The target was a fimbrial subunit from Proteus mirabilis.

Target sequence: MTNELRFFFGKNVGINKVDGINYTESVNYTLVCDANLKGWDLGLSIIGPKTQFDEAALQTNIPDLGIHLTQDGKPFKLNERIAISPDSPPVIQAVPVKRPGSTLPEGAFEVSATLLAEYQ

Starting antibody Fv, numbered sequentially along each chain: VH: EVQLLESGGGLVQPGGSLRLSCAASGFTFSDYAMSWVRQAPGKGLEWVSAISADGSSTYYADSVKGRFTISRDNSKNTLYLQMNSLRAEDTAVYYCVKDGGDSWPYDPEGQESWGRGTTVTVSS VL: QSVLTQPPSVSEAPGQRVTIACSGSSSNIKSLSLSWYQQLPGKAPTLLIYYNDERPSGVSDRFSGSKSGTSASLAISGLQSEDEADYYCAARIKNANIWVFGGGTKVTVL

Predicted structure:
């Protein structure tokens, strides 16, 4: 099962507001599991390019700007599978982050990634 | 080895002032956010204040806003807490806490460290 | 208001398993990163669990954390006398820029 995740921020990103907290959004998703595969390990991953400064941050078109992802409050590293329970799927949140010590340009951006759920 | 050594505690009258210091060694001090956490006698832990690695952002618990000021001097590897208008309820052991990262309130990554604390007593 | 609630004390015999609950307000703590601290008598707190269930280097695998819905739990298996301490759950409430501790749980080894 795959879903496209899309992230969009408006034209003016306040550089002192990009702090890993502001603009936090919940990722809406639904797991639809095949009942015939009951008892199999279920894994969840977010596929996309990661930043150089944060393994849980999706690289945007702005080099010093990433989208940090969490699952149940814990960093959700890109391209790494986590074991999940379909009865209690993790809360996934996304928040913009910047490379430490950098200054961001103003502007809008959009980036996408793939949410992948798979049996093992 | 990370070492955090608090000092400046003591006995002070209500309405008085006190400045706590935390001398840091064993890590690159300027790379990490820092906090003060206190514990009143026989009570639990209470977060007081935090500061980002470069000092540009400061944070305070509501109970101390307007009375306490956190600061740091990265050239001296020292964290400070200026406590003004002290009250009896400020009586506690004050711990210096090294965060796991450079910004706050980002979660620790297993690198959090606590000092041994310094005692502040506010009493007539 | 996010308040973390813990039982004031738990007791168990050596070698047994003890579990300490940490509950949020009616608000869901599922999105929070829970941590746990051990405070030995007369000592400063030390980090025991972070990111809900991860152990820092050097922490015994007898300590485990979990989180489900509005509740988190610390388990201590193979209970030993040196485990007598106060244990605190904690979370950073990022949108409020605060760090919240539970009230603490005293573990007694019978």
């Amino acid at each position: 099962m795959t879903n496209e995740l899309r992230f969009f921020f408006g034209k003016n990103v306040g550089i002192n507001k990009v702090d890993g907290i502001n603009y936090t959004e919940s990722v809406n998703y639904t797991l639809v599991c095949d009942a015939n595969l009951k008892g199999w390990d279920l894994g969840l991953s977010i596929i996309g390019p990661k930043t150089q400064f944060d393994e849980a941050a999706l690289q945007t078109n702005i080099p010093d700007l990433g989208i940090h992802l969490t699952q149940d409050g814990k960093p959700f590293k890109l391209n790494e599978r986590i074991a999940i329970s379909p009865d209690s799927p993790p809360v996934i949140q996304a928040v913009p982050v910047k490379r430490p010590g950098s200054t961001l340009p103003e502007g809008a951006f959009e980036v996408s990634a793939t949410l992948l759920a798979e049996y093992q | 080895e990370v070492q955090l050594l608090e000092s400046g505690g003591g006995l002070v009258q209500p309405g008085g002032s006190l400045r706590l210091s935390c001398a840091a060694s064993g890590f690159t001090f300027s790379d990490y956010a820092m906090s003060w956490v206190r514990q009143a006698p026989g009570k639990g832990l209470e977060w007081v204040s935090a500061i980002s690695a470069d000092g540009s952002s400061t944070y305070y618990a509501d109970s101390v806003k307007g009375r306490f000021t956190i600061s740091r001097d990265n050239s001296k590897n020292t964290l400070y807490l200026q406590m003004n208008s002290l009250r009896a309820e400020d009586t506690a052991v004050y711990y210096c806490v090294k965060d796991g990262g450079d910004s706050w309130p980002y979660d620790p990554e297993g690198q959090e460290s606590w000092g041994r604390g310094t005692t502040v007593t506010v009493s007539s | 208001q996010s308040v973390l609630t813990q039982p004031p004390s738990v007791s168990e015999a050596p070698g047994q398993r003890v579990t300490i609950a940490c509950s949020g307000s009616s608000s869901n703590i599922k999105s929070l990163s829970l941590s746990w601290y051990q405070q030995l008598p007369g000592k400063a707190p030390t980090l025991l669990i972070y990111y809900n269930d991860e152990r820092p280097s050097g922490v015994s695998d007898r300590f485990s954390g979990s989180k489900s819905g509005t509740s988190a739990s610390l388990a201590i298996s193979g209970l030993q006398s040196e485990d007598e301490a106060d244990y605190y759950c904690a979370a950073r409430i990022k949108n409020a820029n605060i760090w919240v501790f539970g009230g603490g749980t005293k573990v007694t080894v019978l």

All structures and outcomes described here came from computational modelling and scoring of the interface, and none was measured in an experiment.

The first variant, light-chain L32V/S33A/E54I, ranked worse than the starting design, which remained the template. Val32 only grazed target Asp72 and Gly73, as leucine had, and Ala33 still rested against Gly73. The clear change was at position 54, where glutamate had packed against target Lys74 and formed a salt bridge with it, while isoleucine made no lasting contact. Losing that charge pair was the likeliest cost, although the combination did not isolate it.

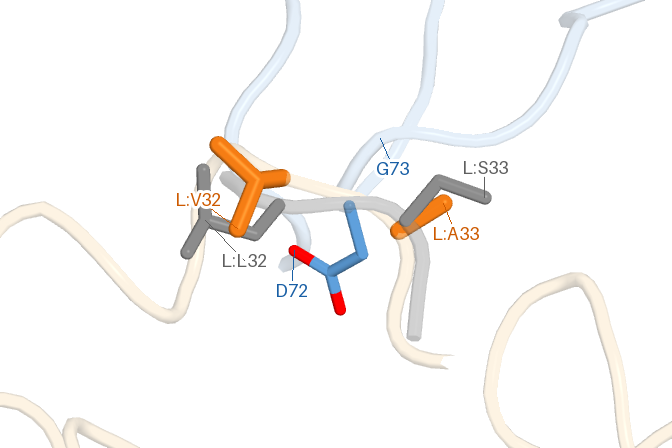
Light-chain S33A and L32V near target Asp72 and Gly73, with old side chains in gray, new ones in orange and target residues in blue. Throughout, dashed lines are the polar contacts of just the one model drawn; the discussion ignores those that don't recur across predictions.

Light-chain N95G, in CDR-L3, came out behind in the prediction. Asn95 had brushed target Ile21, and glycine had no stable contact with the target. So faint a contact explained little by itself, and the extra flexibility of glycine may also have loosened the loop.

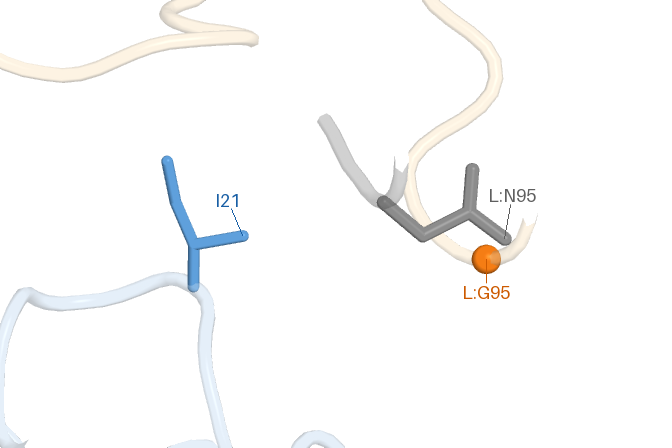
Light-chain N95G beside target Ile21.

With light-chain N52D in CDR-L2, the design was far inferior by the score. Asn52 had formed a hydrogen bond to the backbone of target Asp72, whereas the variant could not be placed reliably on the target. Aspartate has nearly the same shape but lacks the amide hydrogen-bond donor, and its negative charge may have been poorly tolerated next to Asp72.

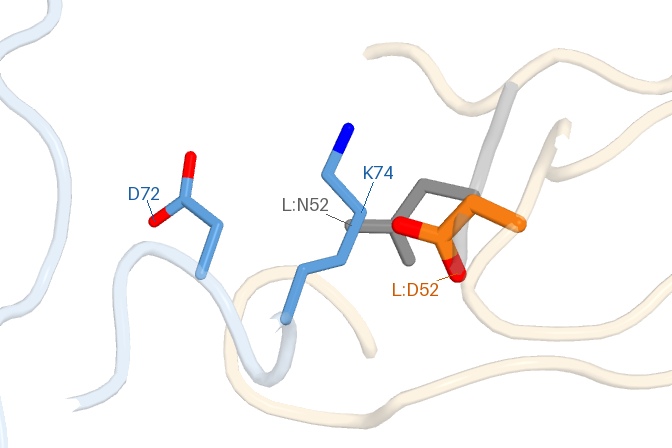
Light-chain N52D with target Asp72 and Lys74.

The CDR-L1 mutation light-chain K30Y was computed to be strongly unfavorable. Lys30 had lain against target Asp72, Pro90 and Val91, with a salt bridge to Asp72 and a hydrogen bond to Ser88. No convincing binding mode emerged with tyrosine. The site appeared to suit a flexible aliphatic chain ending in a positive charge, which a neutral ring could not imitate.

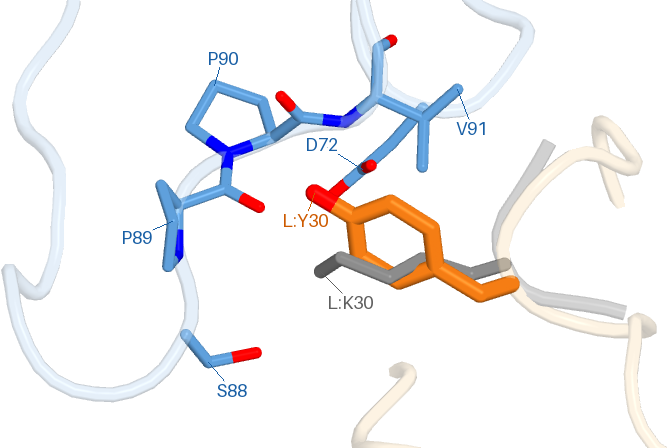
Light-chain K30Y laid onto the template's pose, with target Asp72, Ser88, Pro89, Pro90 and Val91.

Light-chain D53N ranked worse than the template. Asp53 in CDR-L2 had formed a salt bridge with target Lys74, and with the neutral amide the antibody's placement became uncertain. Because the mutation preserved size, it suggested that the negative charge itself mattered here.

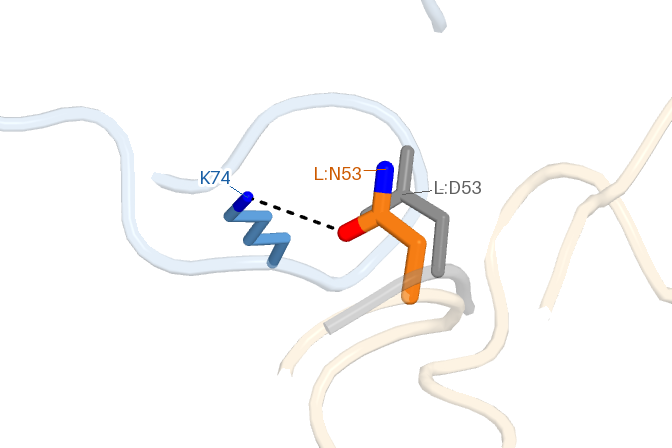
Light-chain D53N next to target Lys74.

In the same loop, light-chain Y51R came out far behind. The Tyr51 ring had packed against target Lys74 and Pro75, and the arginine variant gave no trustworthy model of the complex. Plausibly, it both removed a flat surface suited to the proline and brought a positive charge close to the lysine.

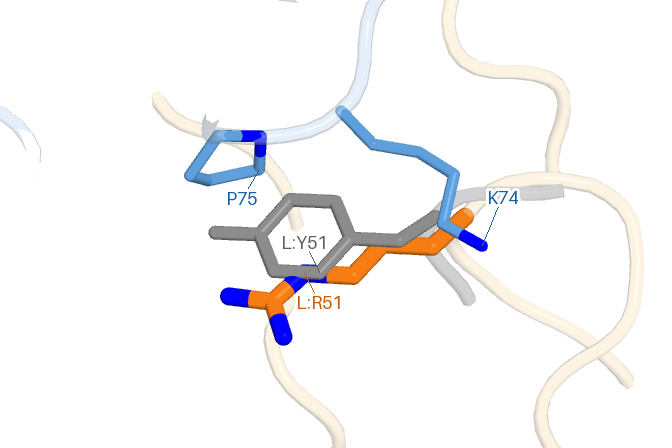
Light-chain Y51R with target Lys74 and Pro75.

Heavy-chain P105F, in CDR-H3, ranked about level with the template and was not kept. Proline and phenylalanine both sat against target Ile21, so the larger hydrophobic side chain found no new partner and brought no evident advantage.

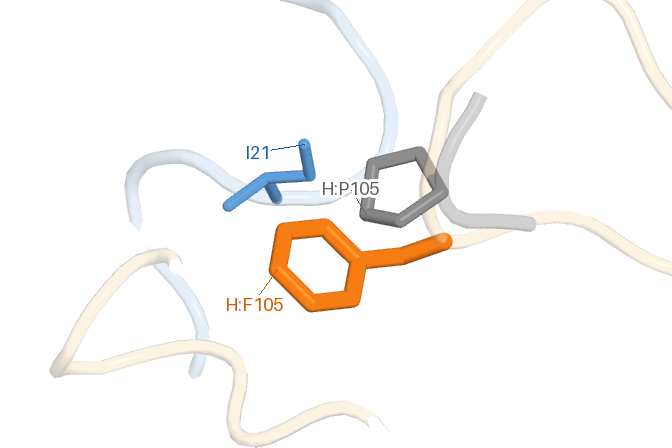
Heavy-chain P105F beside target Ile21.

The neighboring mutation, heavy-chain W104Y, was superior by the score and became part of the template. Trp104 had only skimmed target Ile21, and Tyr104 made no persistent contact in this model, but the antibody shifted on the target. Heavy-chain Asp31 now packed against target Pro100, heavy-chain Asp54 formed a salt bridge with target Lys98, and heavy-chain Ser56 hydrogen-bonded to the backbone of target Asn16. Heavy-chain Pro105 lost its contact with Ile21. The benefit therefore seemed indirect, with the smaller ring perhaps letting the other heavy-chain loops settle onto the surface.

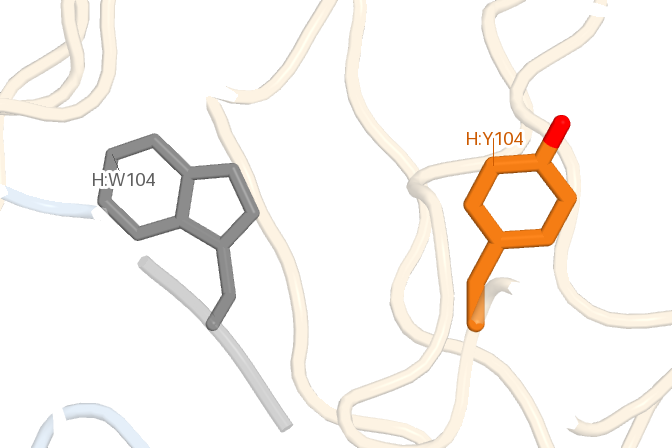
Heavy-chain W104Y, with the earlier binder laid onto the variant's pose and no target residue near enough to draw.

Light-chain K30H/S31L/S33Q ranked far worse than the W104Y template, and its position on the target was poorly defined. In the template, Lys30 had held its salt bridge to target Asp72 and its contacts with Ser88, Pro90 and Val91. Ser31 had touched target Val91 and shared a backbone-to-backbone hydrogen bond with Gly73, against which Ser33 also rested. Losing the charge or crowding this close approach could each have done the damage, and the variant did not separate them.

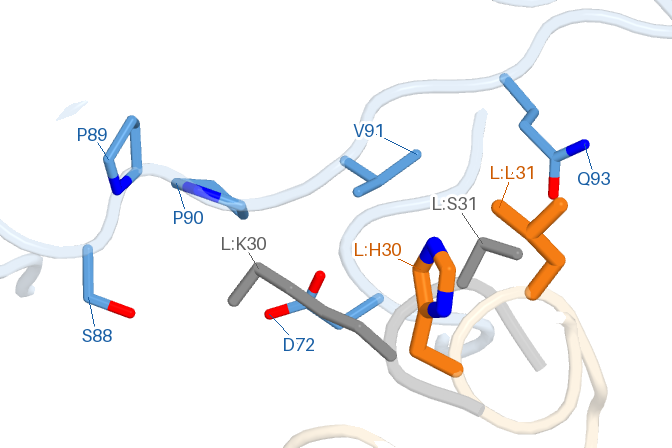
Light-chain K30H and S31L with target Asp72, Ser88, Pro89, Pro90, Val91 and Gln93.

Heavy-chain S57N, in CDR-H2, came out ahead in the prediction and was carried forward alongside W104Y. Ser57 had made only glancing contact with target Asn16, Lys17, Asp19 and Asn22. Asn57 hydrogen-bonded to the Asn16 backbone and to Asp19, and also packed against Asp19. The longer side chain, able both to donate and to accept hydrogen bonds, apparently spanned a gap to this polar loop that serine could not.

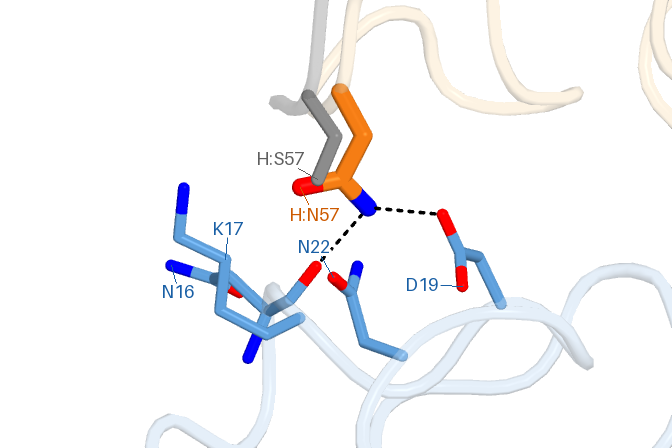
Heavy-chain S57N among target Asn16, Lys17, Asp19 and Asn22.

On the W104Y/S57N template, heavy-chain P108R was computed to be unfavorable. Neither residue at this CDR-H3 position engaged the target steadily. Elsewhere, hydrogen bonds were lost between heavy-chain Asn57 and target Asp19 and between heavy-chain Tyr59 and target Asn22. The proline may have supported a loop shape that helped position the rest of the heavy chain.

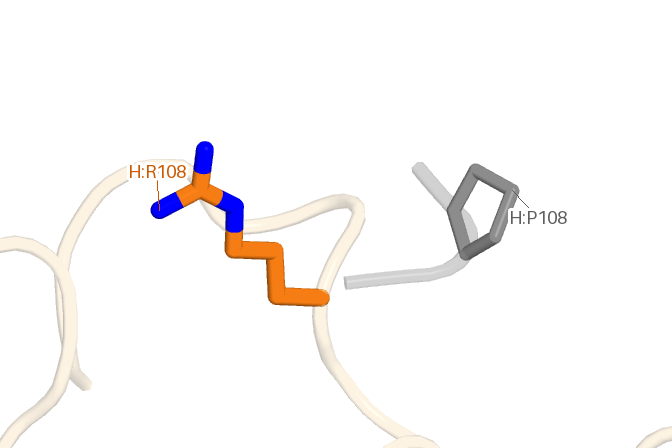
Heavy-chain P108R, with the earlier binder laid onto the variant's pose and no target residue near enough to draw.

Light-chain S33N was far inferior to the template by the score. Ser33 had fitted against target Gly73, and with asparagine the prediction settled on no dependable arrangement. Glycine lets a partner come very close to the backbone, so there was probably little room for a larger side chain. This agreed with the earlier combined variants, in which alanine kept the contact and glutamine accompanied a large setback.

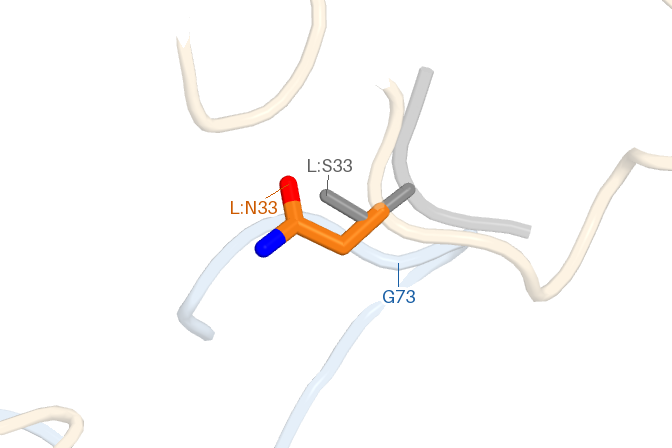
Light-chain S33N next to target Gly73.

The heavy-chain N57A variant ranked worse, so asparagine stayed. Alanine gave up the hydrogen bonds to target Asp19 and the Asn16 backbone, and only grazed Asn16, Asp19 and Asn22. Together with the original serine, it suggested that this position needed both reach and polarity.

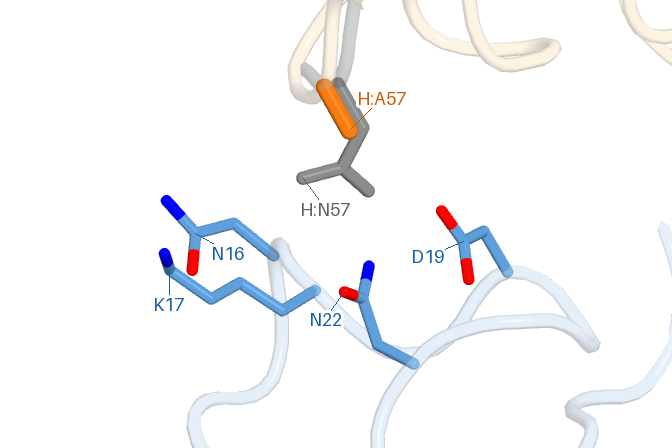
Heavy-chain N57A among target Asn16, Lys17, Asp19 and Asn22.

Heavy-chain S56T was essentially neutral in the prediction and left the template unchanged. Threonine made the same hydrogen bond to the backbone of target Asn16 as serine had. The shared hydroxyl seemed to be the useful feature, with the extra methyl group merely tolerated.

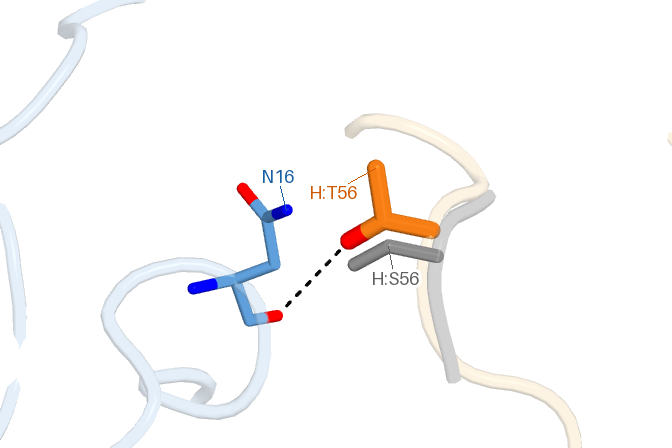
Heavy-chain S56T beside target Asn16.

Light-chain N97M, in CDR-L3, came out behind the template. Both side chains packed against target Ile21, but the variant lost hydrogen bonds from heavy-chain Ser56, Asn57 and Tyr59 to the target's Asn16 backbone, Asp19 and Asn22, respectively. The longer methionine may have nudged the antibody enough to disturb CDR-H2 while preserving its own contact.

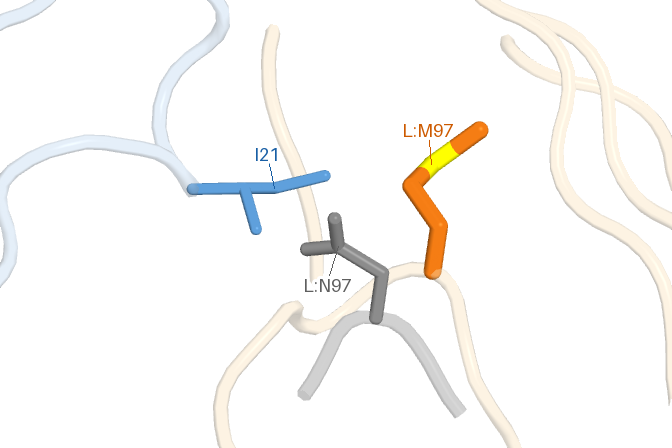
Light-chain N97M near target Ile21, with the earlier binder laid onto the variant's pose.

As a single mutation, light-chain K30H ranked far worse. Histidine still lay against target Asp72 and Val91 and hydrogen-bonded to Asp72, but the salt bridge, the bond to Ser88 and the contact with Pro90 were gone. Heavy-chain Asn57 also lost its hold on target Asp19. As with tyrosine, a largely neutral ring seemed unable to replace lysine's reach and charge, and this time the setback occurred with light-chain Ser31 and Ser33 intact, unlike in the earlier histidine-containing variant.

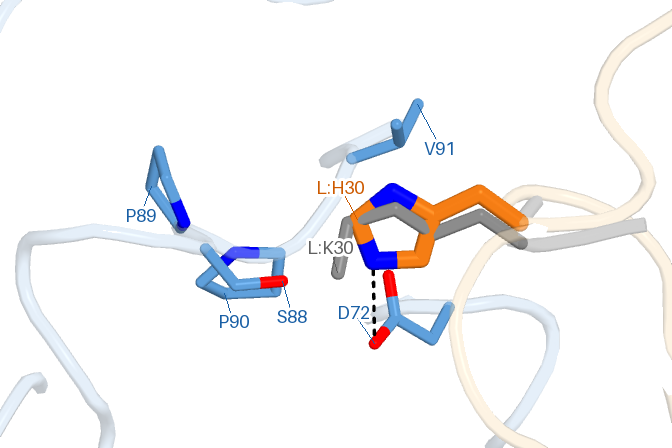
Light-chain K30H with target Asp72, Ser88, Pro89, Pro90 and Val91.

Heavy-chain D107P combined with light-chain L32N/N95I was computed to be favorable, and this variant became the template. Light-chain Asn95 had no stable contact in the preceding template, whereas Ile95 packed against target Thr24 and Gln93. Light-chain Asn32 brushed target Asp72 and Gly73, as leucine had, and also Gln93. Heavy-chain position 107 had no steady contact before or after.

Contacts also changed away from the mutations. Heavy-chain Ser52 came to rest against target Asp19, and heavy-chain Ser56 and Asn57 gained hydrogen bonds with target Lys17. In exchange, Asn57 lost its bond to the target Asn16 backbone, heavy-chain Tyr59 its bond to target Asn22, and light-chain Glu54 its packing against target Lys74. The new Ile95 contacts offered the most direct explanation, and proline may have stiffened CDR-H3, but no single mutation could be credited.

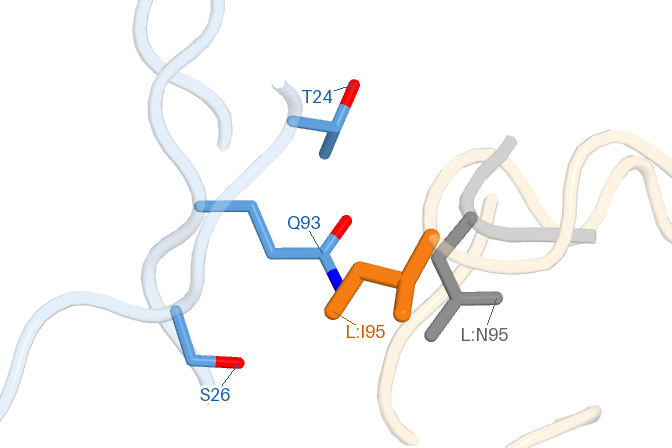
Light-chain N95I with target Thr24, Ser26 and Gln93.

That variant was the best design overall and ranked far better than the start, with a confidently predicted interface. It carried heavy-chain S57N/W104Y/D107P and light-chain L32N/N95I.

Final sequence: VH: EVQLLESGGGLVQPGGSLRLSCAASGFTFSDYAMSWVRQAPGKGLEWVSAISADGSNTYYADSVKGRFTISRDNSKNTLYLQMNSLRAEDTAVYYCVKDGGDSYPYPPEGQESWGRGTTVTVSS VL: QSVLTQPPSVSEAPGQRVTIACSGSSSNIKSNSLSWYQQLPGKAPTLLIYYNDERPSGVSDRFSGSKSGTSASLAISGLQSEDEADYYCAARIKIANIWVFGGGTKVTVL

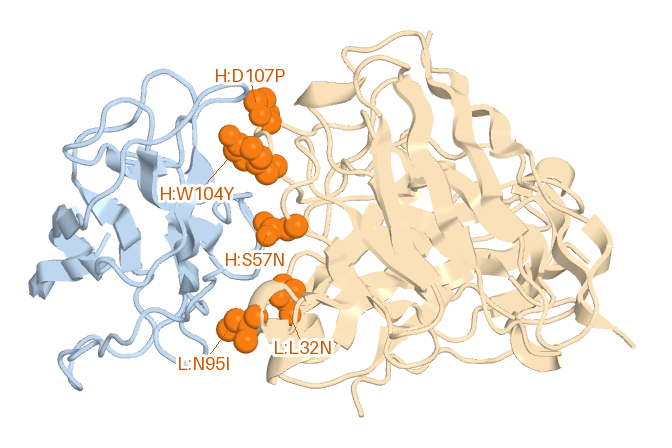
The whole final complex, with the target in pale blue, the binder in pale orange and the side chains that differ from the start as orange spheres.

Taken together, the predictions favored a light chain that matched the target loop from Asp72 to Pro75 in both charge and shape. Light-chain position 30 called for lysine, paired with target Asp72 and lying along Val91. Target Lys74 was best met by acidic side chains at light-chain 53 and probably 54, with Tyr51 covering Lys74 and Pro75. A neutral amide at light-chain 52 suited the Asp72 backbone, which light-chain Lys67 also contacted, and a small residue at light-chain 33 suited Gly73. Isoleucine at light-chain 95, against target Thr24 and Gln93, was favored as part of a combination.

On the heavy chain, the predictions favored polar side chains facing target Asn16, Lys17 and Asp19, namely serine or threonine at 56 and asparagine at 57. In the final model, heavy-chain Tyr59 also hydrogen-bonded to Asp19, and heavy-chain Asp54 paired with target Lys98. Tyrosine was preferred to tryptophan at heavy-chain 104, where it ultimately packed against target Asp19, Gly20 and Val97 and bonded to the Lys98 backbone. Nearby, heavy-chain Tyr106 lay against target Asp54, His68 and Pro75.

The changes to avoid, by these predictions, were removing the charges that paired with target Asp72 and Lys74, placing like charges beside those residues, enlarging light-chain 33 and shortening heavy-chain 57. Glycine at light-chain 95, methionine at light-chain 97 and arginine at heavy-chain 108 were also disfavored, even though their own contacts with the target changed little.